A tryptophan, the only one in the target, sits in a strand at a site that also includes aliphatic side chains and several acidic residues. The target is a DUF3006 domain-containing protein from Aliicoccus persicus, possibly just one domain of it, and the binder is an antibody Fv.

Target sequence: MKAVIDRVEDKKHAVLILNGDGEEKVIPVGDLPEGAEEGTWLEVKFDGDDIKSITINEEETKARSERIGNKMDQLKKRKKK

Starting design: VH: QVQLVQSGAEVKKPGSSVKVSCKASGGSLRLRPASWVRQAPGQGLEWMGWILPVFGNTNYAQKFQGRVIITADESSNTAYMELNSLKSEDTAVYYCAKYEHDYDRRRYQGSGGYIAIWGQGTMVTVSS VL: DIVLTQTPLSLPVSLGDQASISCRSSQSALDSNGNNNLHWYLQKPGQSPKLLIYKASNRASGVPDRFSGSGSGTDFTLKISRVEAEDLGVYFCSQTSYSSGVTFGAGTKLELK

Nothing here is measured in a laboratory: structures and outcomes alike come from a predictive model. Binder residues carry the prefix VH or VL and are numbered sequentially along each chain; unprefixed residues belong to the target. Each variant is built on, and compared with, the current lead, initially the starting design.

## Variant 1

VH R105→Y replaces a CDR-H3 arginine that forms salt bridges with E9 and D10. By the model, the variant is less likely to bind, and it is dropped. No reliable pose emerges, but a neutral tyrosine presumably gives up the attraction to this acidic pair.

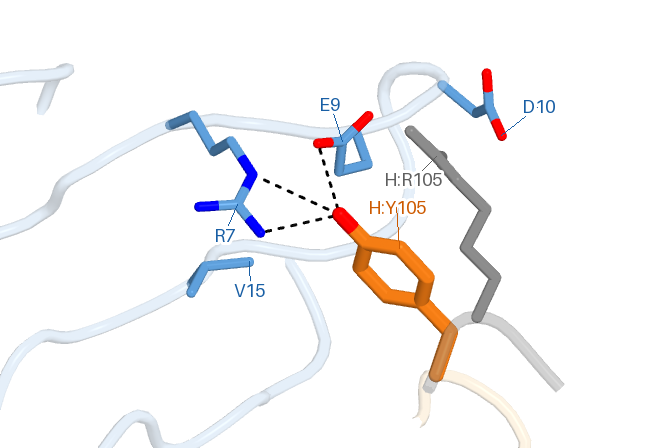
VH R105→Y near R7, E9, D10 and V15, with the old side chain gray, the new one orange and target residues blue. Dashes in these pictures mark polar contacts in a single prediction; the text goes by what most predictions agree on, which may be fewer bonds.

## Variant 2

VH L31→M + VH G113→S alters a CDR-H1 leucine resting against D6 and I17, and a CDR-H3 glycine with no lasting target contact. The model finds this variant more likely to bind, making it the current lead. The methionine lies against V4 and D6, while the serine finds no steady partner. A flexible methionine may fit this strand better, although neither change is tested alone.

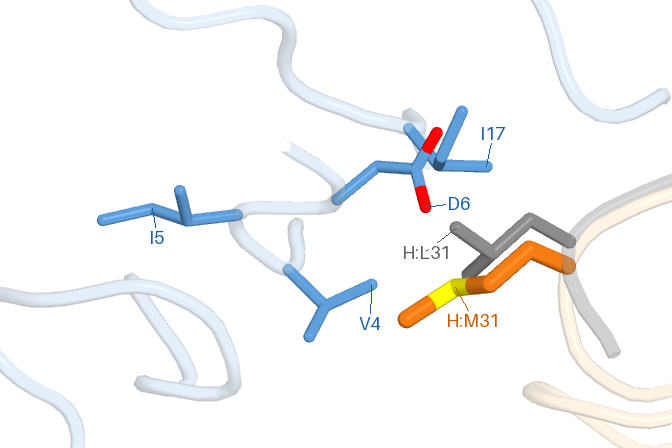
VH L31→M beside V4, I5, D6 and I17.

## Variant 3

VH R105→Y is now made in the new lead, again removing the salt bridges to E9 and D10. Binding is predicted to be less likely, so the arginine stays. This time the tyrosine hydrogen-bonds to E9 and contacts H13 and V26, while VH Y108 reaches I27 and P28. These additions apparently do not repay the lost charge pairing.

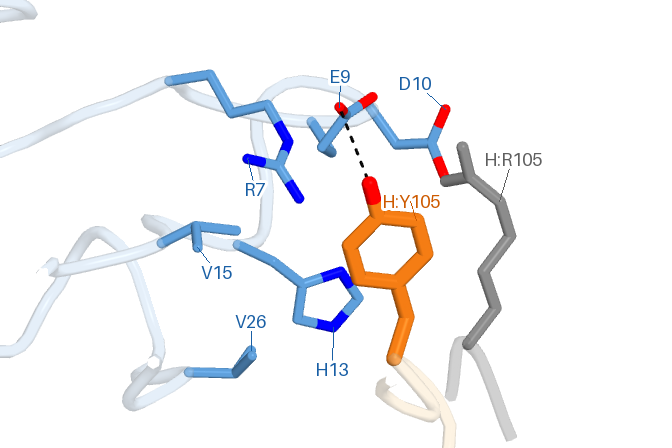
VH R105→Y among E9, D10, H13 and V26.

## Variant 4

VH Y103→I exchanges a CDR-H3 ring lying against E9 and V26 for a branched aliphatic side chain. The modelled likelihood of binding is about the same, and the current lead stands. Isoleucine keeps only the V26 contact, while VH Y108 gains V26, I27 and P28. The ring may be dispensable, or its loss may be offset elsewhere in the loop.

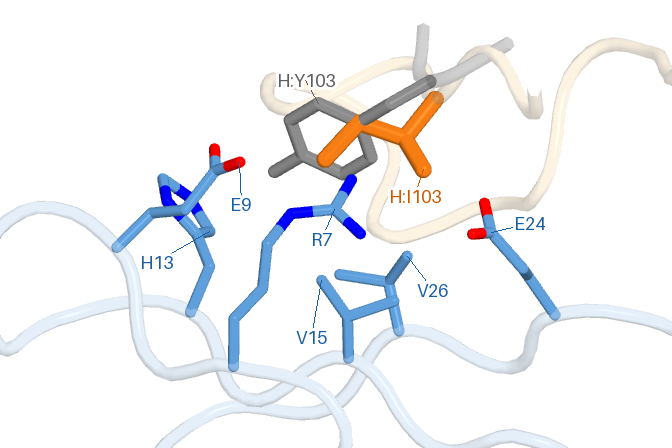
VH Y103→I with E9, V15, E24 and V26.

## Variant 5

VL G101→I adds bulk at a CDR-L3 position that makes no persistent contact with the target. The result is more likely to bind, by the model, and becomes the current lead. The isoleucine has no steady contact either, but the surroundings of the target's loop residue D21 shift: VL S100 hydrogen-bonds to it, VH L52 meets it and VL Y98 lets go. The benefit is probably indirect, perhaps because replacing glycine restricts the shape of CDR-L3.

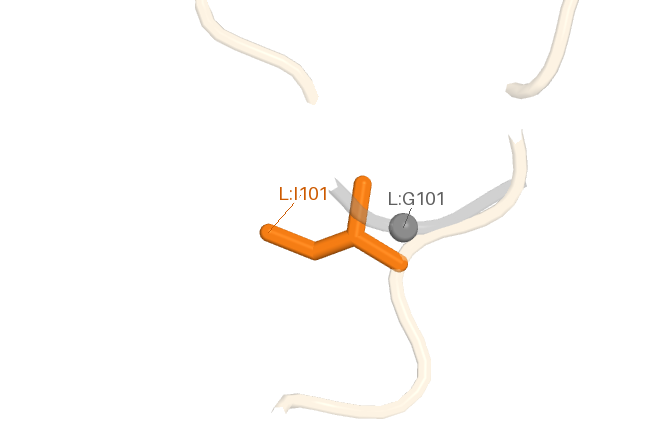
VL G101→I, with no target residue near enough to draw.

## Variant 6

VH F55→S removes a CDR-H2 ring nestled among K2, A3, I17, L18, N19 and the tryptophan, W41. The model rates the variant far less likely to bind, and it is discarded. The complex cannot be placed with confidence. A small polar serine presumably leaves this largely nonpolar patch uncovered.

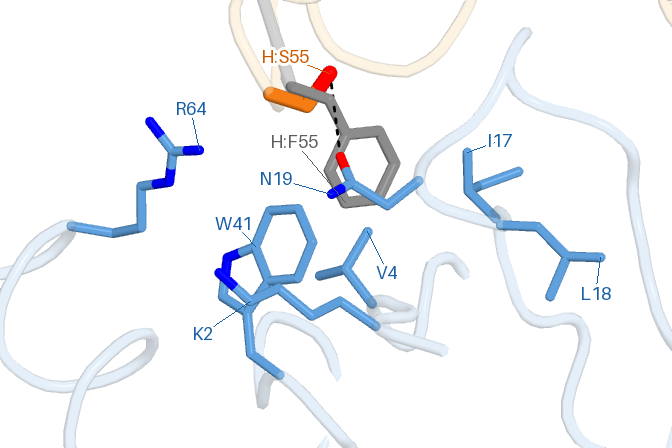
VH F55→S amid K2, V4, I17, L18, N19 and W41.

## Variant 7

VH D102→A + VH G110→S changes two CDR-H3 residues that only graze E24, the glycine also brushing V26. Binding is about as likely as before in the model, and neither change is kept. The alanine remains marginal, whereas the serine contacts E24 and hydrogen-bonds to it. That bond may do little more than replace one with water, or the two changes may cancel.

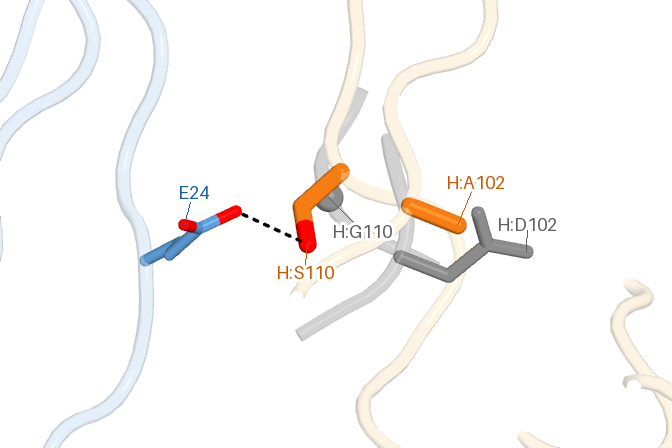
VH D102→A + VH G110→S around E24.

## Variant 8

VH L52→V + VH R105→Y shortens a CDR-H2 leucine that touches D21 and removes the arginine's salt bridge to E9. Together they make binding far less likely, by the model, and the current lead is retained. There is no trustworthy pose to inspect. The tyrosine has already proved unfavorable alone, and reduced reach toward D21 may add to the cost, but the valine's share is not isolated.

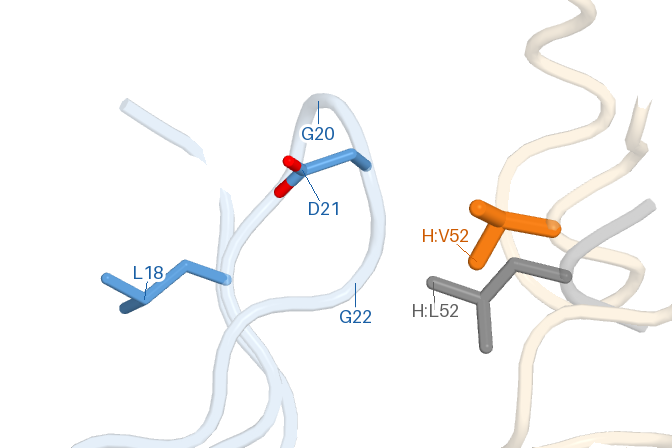
VH L52→V near L18, G20, D21 and G22.

## Variant 9

VH P33→K + VH R105→Y replaces a CDR-H1 proline that just brushes D21, along with the arginine paired with E9. This combination is predicted to be more likely to bind, and both changes pass into the current lead. The lysine hydrogen-bonds to the backbone of D21, which VH L52 no longer touches, and the tyrosine only skims E9 and D10. Because the tyrosine alone is unfavorable in earlier leads, a lysine beside this acidic loop is the more plausible source of the gain, though it is never tested separately.

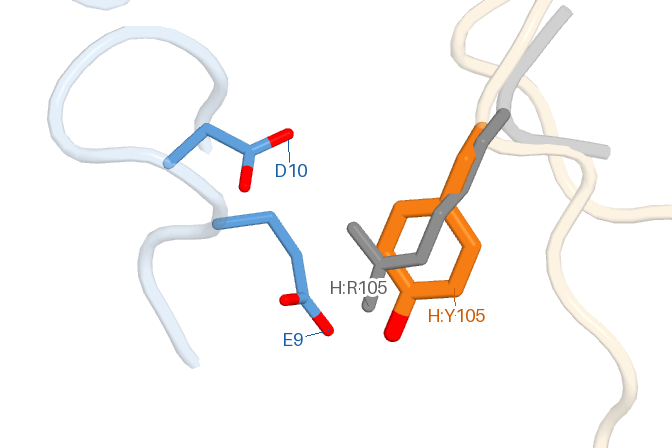
VH R105→Y next to E9 and D10.

## Variant 10

VH V54→L + VH Y108→M alters a CDR-H2 valine seated against V4 and W41, and a CDR-H3 tyrosine lying on H13. By the model, the pair is far less likely to bind and is set aside. No dependable pose is found. Leucine may crowd the tryptophan, or methionine may be a poor substitute for a ring against histidine; the two effects cannot be separated.

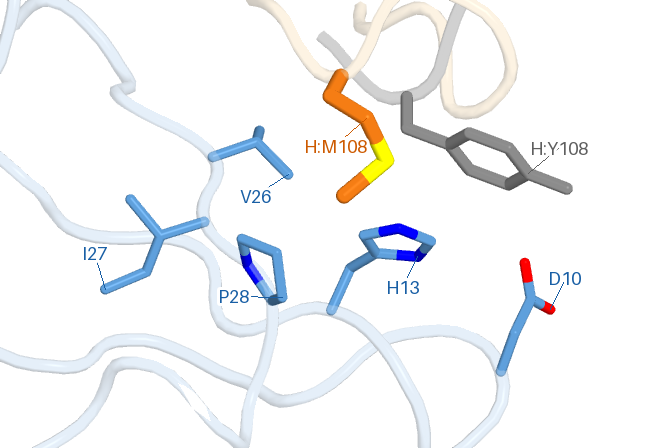
VH Y108→M, laid onto the earlier design's pose, near H13, V26, I27 and P28.

## Variant 11

VH F55→R + VL S100→D puts charges in place of the ring that contacts K2, A3, V4, I17, L18, N19 and W41, and of a CDR-L3 serine now only lightly touching D21. Predicted binding becomes far less likely, and both are rejected. The model settles on no clear pose. Arginine probably suits the nonpolar patch badly, and aspartate may repel D21, so either could be responsible.

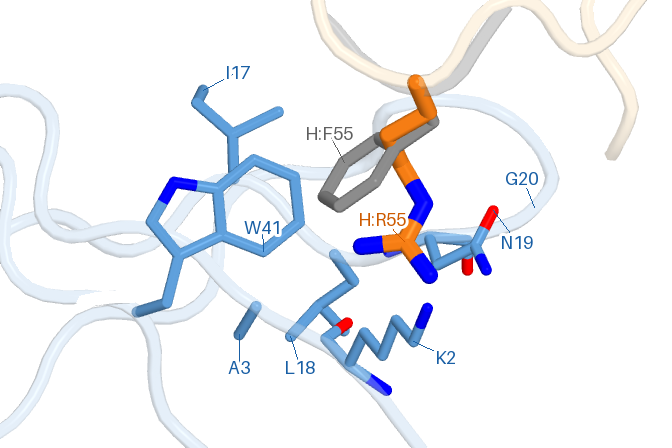
VH F55→R, laid onto the earlier design's pose, among K2, I17, L18, N19 and W41.

## Variant 12

VH E100→Q neutralizes a CDR-H3 glutamate that has no stable target contact. The variant is less likely to bind in the model, so the glutamate remains. Glutamine makes no stable contact either, and the contacts do not explain the result.

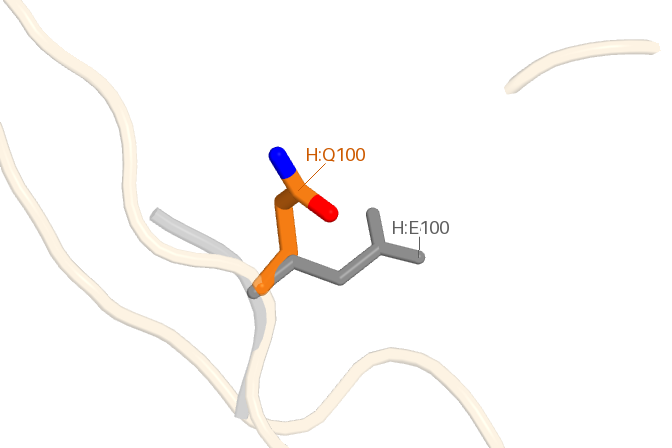
VH E100→Q, with no target residue within drawing range.

## Variant 13

VH K33→A + VH Y108→V trims the lysine bonded to the D21 backbone and the tyrosine resting on H13. The model judges binding far less likely, and the current lead is unchanged. Neither new residue holds a target contact; VH F55 also loses V4, and VH Y103 loses E9. Removing two separate footholds may unsettle the whole interface, though their individual weights are unknown.

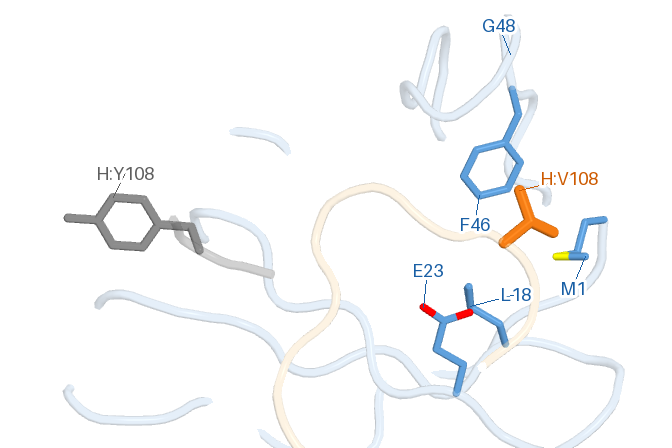
VH Y108→V, with the old binder laid onto the new pose, near M1, L18, E23, F46 and G48.

## Variant 14

VH K33→Q + VH H101→R replaces the same lysine at D21 and a CDR-H3 histidine that touches and hydrogen-bonds to E24. This variant is computed to be less likely to bind and is not carried forward. Glutamine preserves the bond to the D21 backbone, arginine forms a salt bridge with E24, and VH Y105 and VH Y108 both gain contacts. The contacts therefore do not account for the decline, which might reflect the lysine's lost charge or the arginine's bulk.

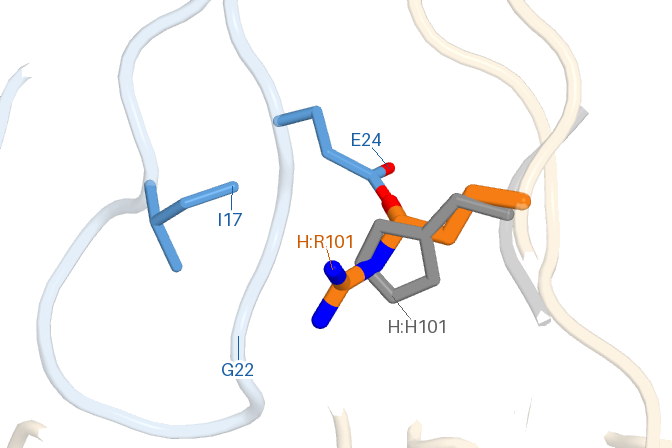
VH H101→R beside I17, G22 and E24.

## Variant 15

VH R106→H changes a CDR-H3 arginine with no consistent partner on the target. The model finds binding about equally likely, and the arginine is retained. Histidine also lacks a partner, suggesting that this position contributes little in the current lead.

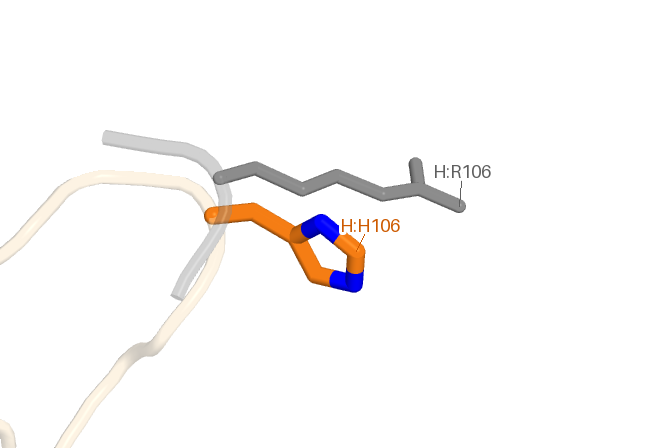
VH R106→H, with no target residue close enough to show.

## Variant 16

VH Y103→S removes the ring that now covers E9, V15 and V26. By the model, the variant is more likely to bind, and it becomes the current lead. Serine hydrogen-bonds to E24, while VH H101 shifts its hydrogen bond from E24 to the G22 backbone. VH M31 gains I17, and VH Y105 makes a backbone hydrogen bond with H13. Since isoleucine here makes little difference in an earlier lead, the gain may come from a small polar side chain that lets the loop resettle.

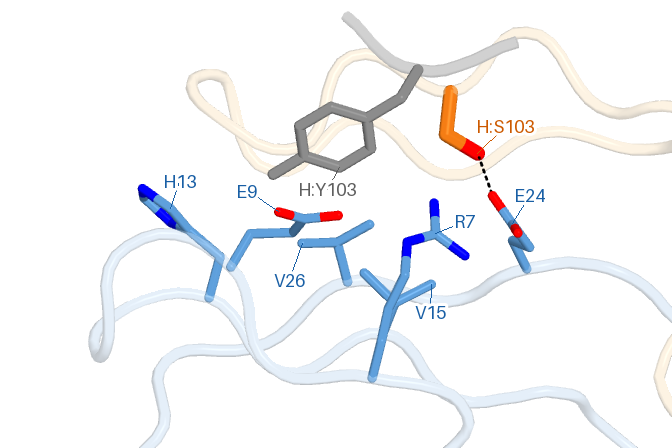
VH Y103→S among E9, V15, E24 and V26.

## The resulting design

Variant 16 is the best overall and is predicted to be far more likely to bind than the starting design. It carries VH L31→M + VH P33→K + VH Y103→S + VH R105→Y + VH G113→S + VL G101→I, and its interface is modelled with confidence.

Final design: VH: QVQLVQSGAEVKKPGSSVKVSCKASGGSLRMRKASWVRQAPGQGLEWMGWILPVFGNTNYAQKFQGRVIITADESSNTAYMELNSLKSEDTAVYYCAKYEHDSDYRRYQGSGSYIAIWGQGTMVTVSS VL: DIVLTQTPLSLPVSLGDQASISCRSSQSALDSNGNNNLHWYLQKPGQSPKLLIYKASNRASGVPDRFSGSGSGTDFTLKISRVEAEDLGVYFCSQTSYSSIVTFGAGTKLELK

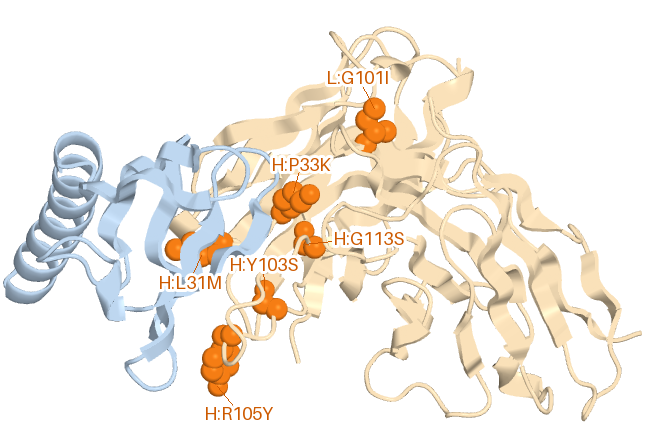
The whole final complex, with the target pale blue, the binder pale orange and side chains that differ from the start as orange spheres.

## What the target asks of a binder

The predictions favor nonpolar cover for the strand surface around V4, I17 and W41. The aromatic VH F55 has the clearest support, and VH V54 and VH M31 share the patch.

Along the acidic stretch from D21 to E24, they favor positive charge and hydrogen-bond donors. In the final model, VH K33 forms a salt bridge with D21, VL S100 hydrogen-bonds to the same residue, and VH N57 bonds to nearby N19 and G20. VH R32 pairs with D6 and E24, the small VH S103 bonds to E24, and VH H101 holds the G22 backbone. Further along CDR-H3, the rings of VH Y105 and VH Y108 cover H13 and V26, and VH R106 now pairs with D10. Away from direct contact, isoleucine is favored over glycine at VL 101, and glutamate over glutamine at VH 100.

The predictions argue against a small polar residue at VH 55 and against exchanging VH R105 for tyrosine on its own. They also disfavor every variant that shortens VH L52, enlarges VH V54, replaces VH K33, VH H101 or VH Y108, or puts a charge at VH 55 or VL 100, although that evidence comes only from paired changes. Added contacts alone, even a new salt bridge, do not reliably make predicted binding more likely.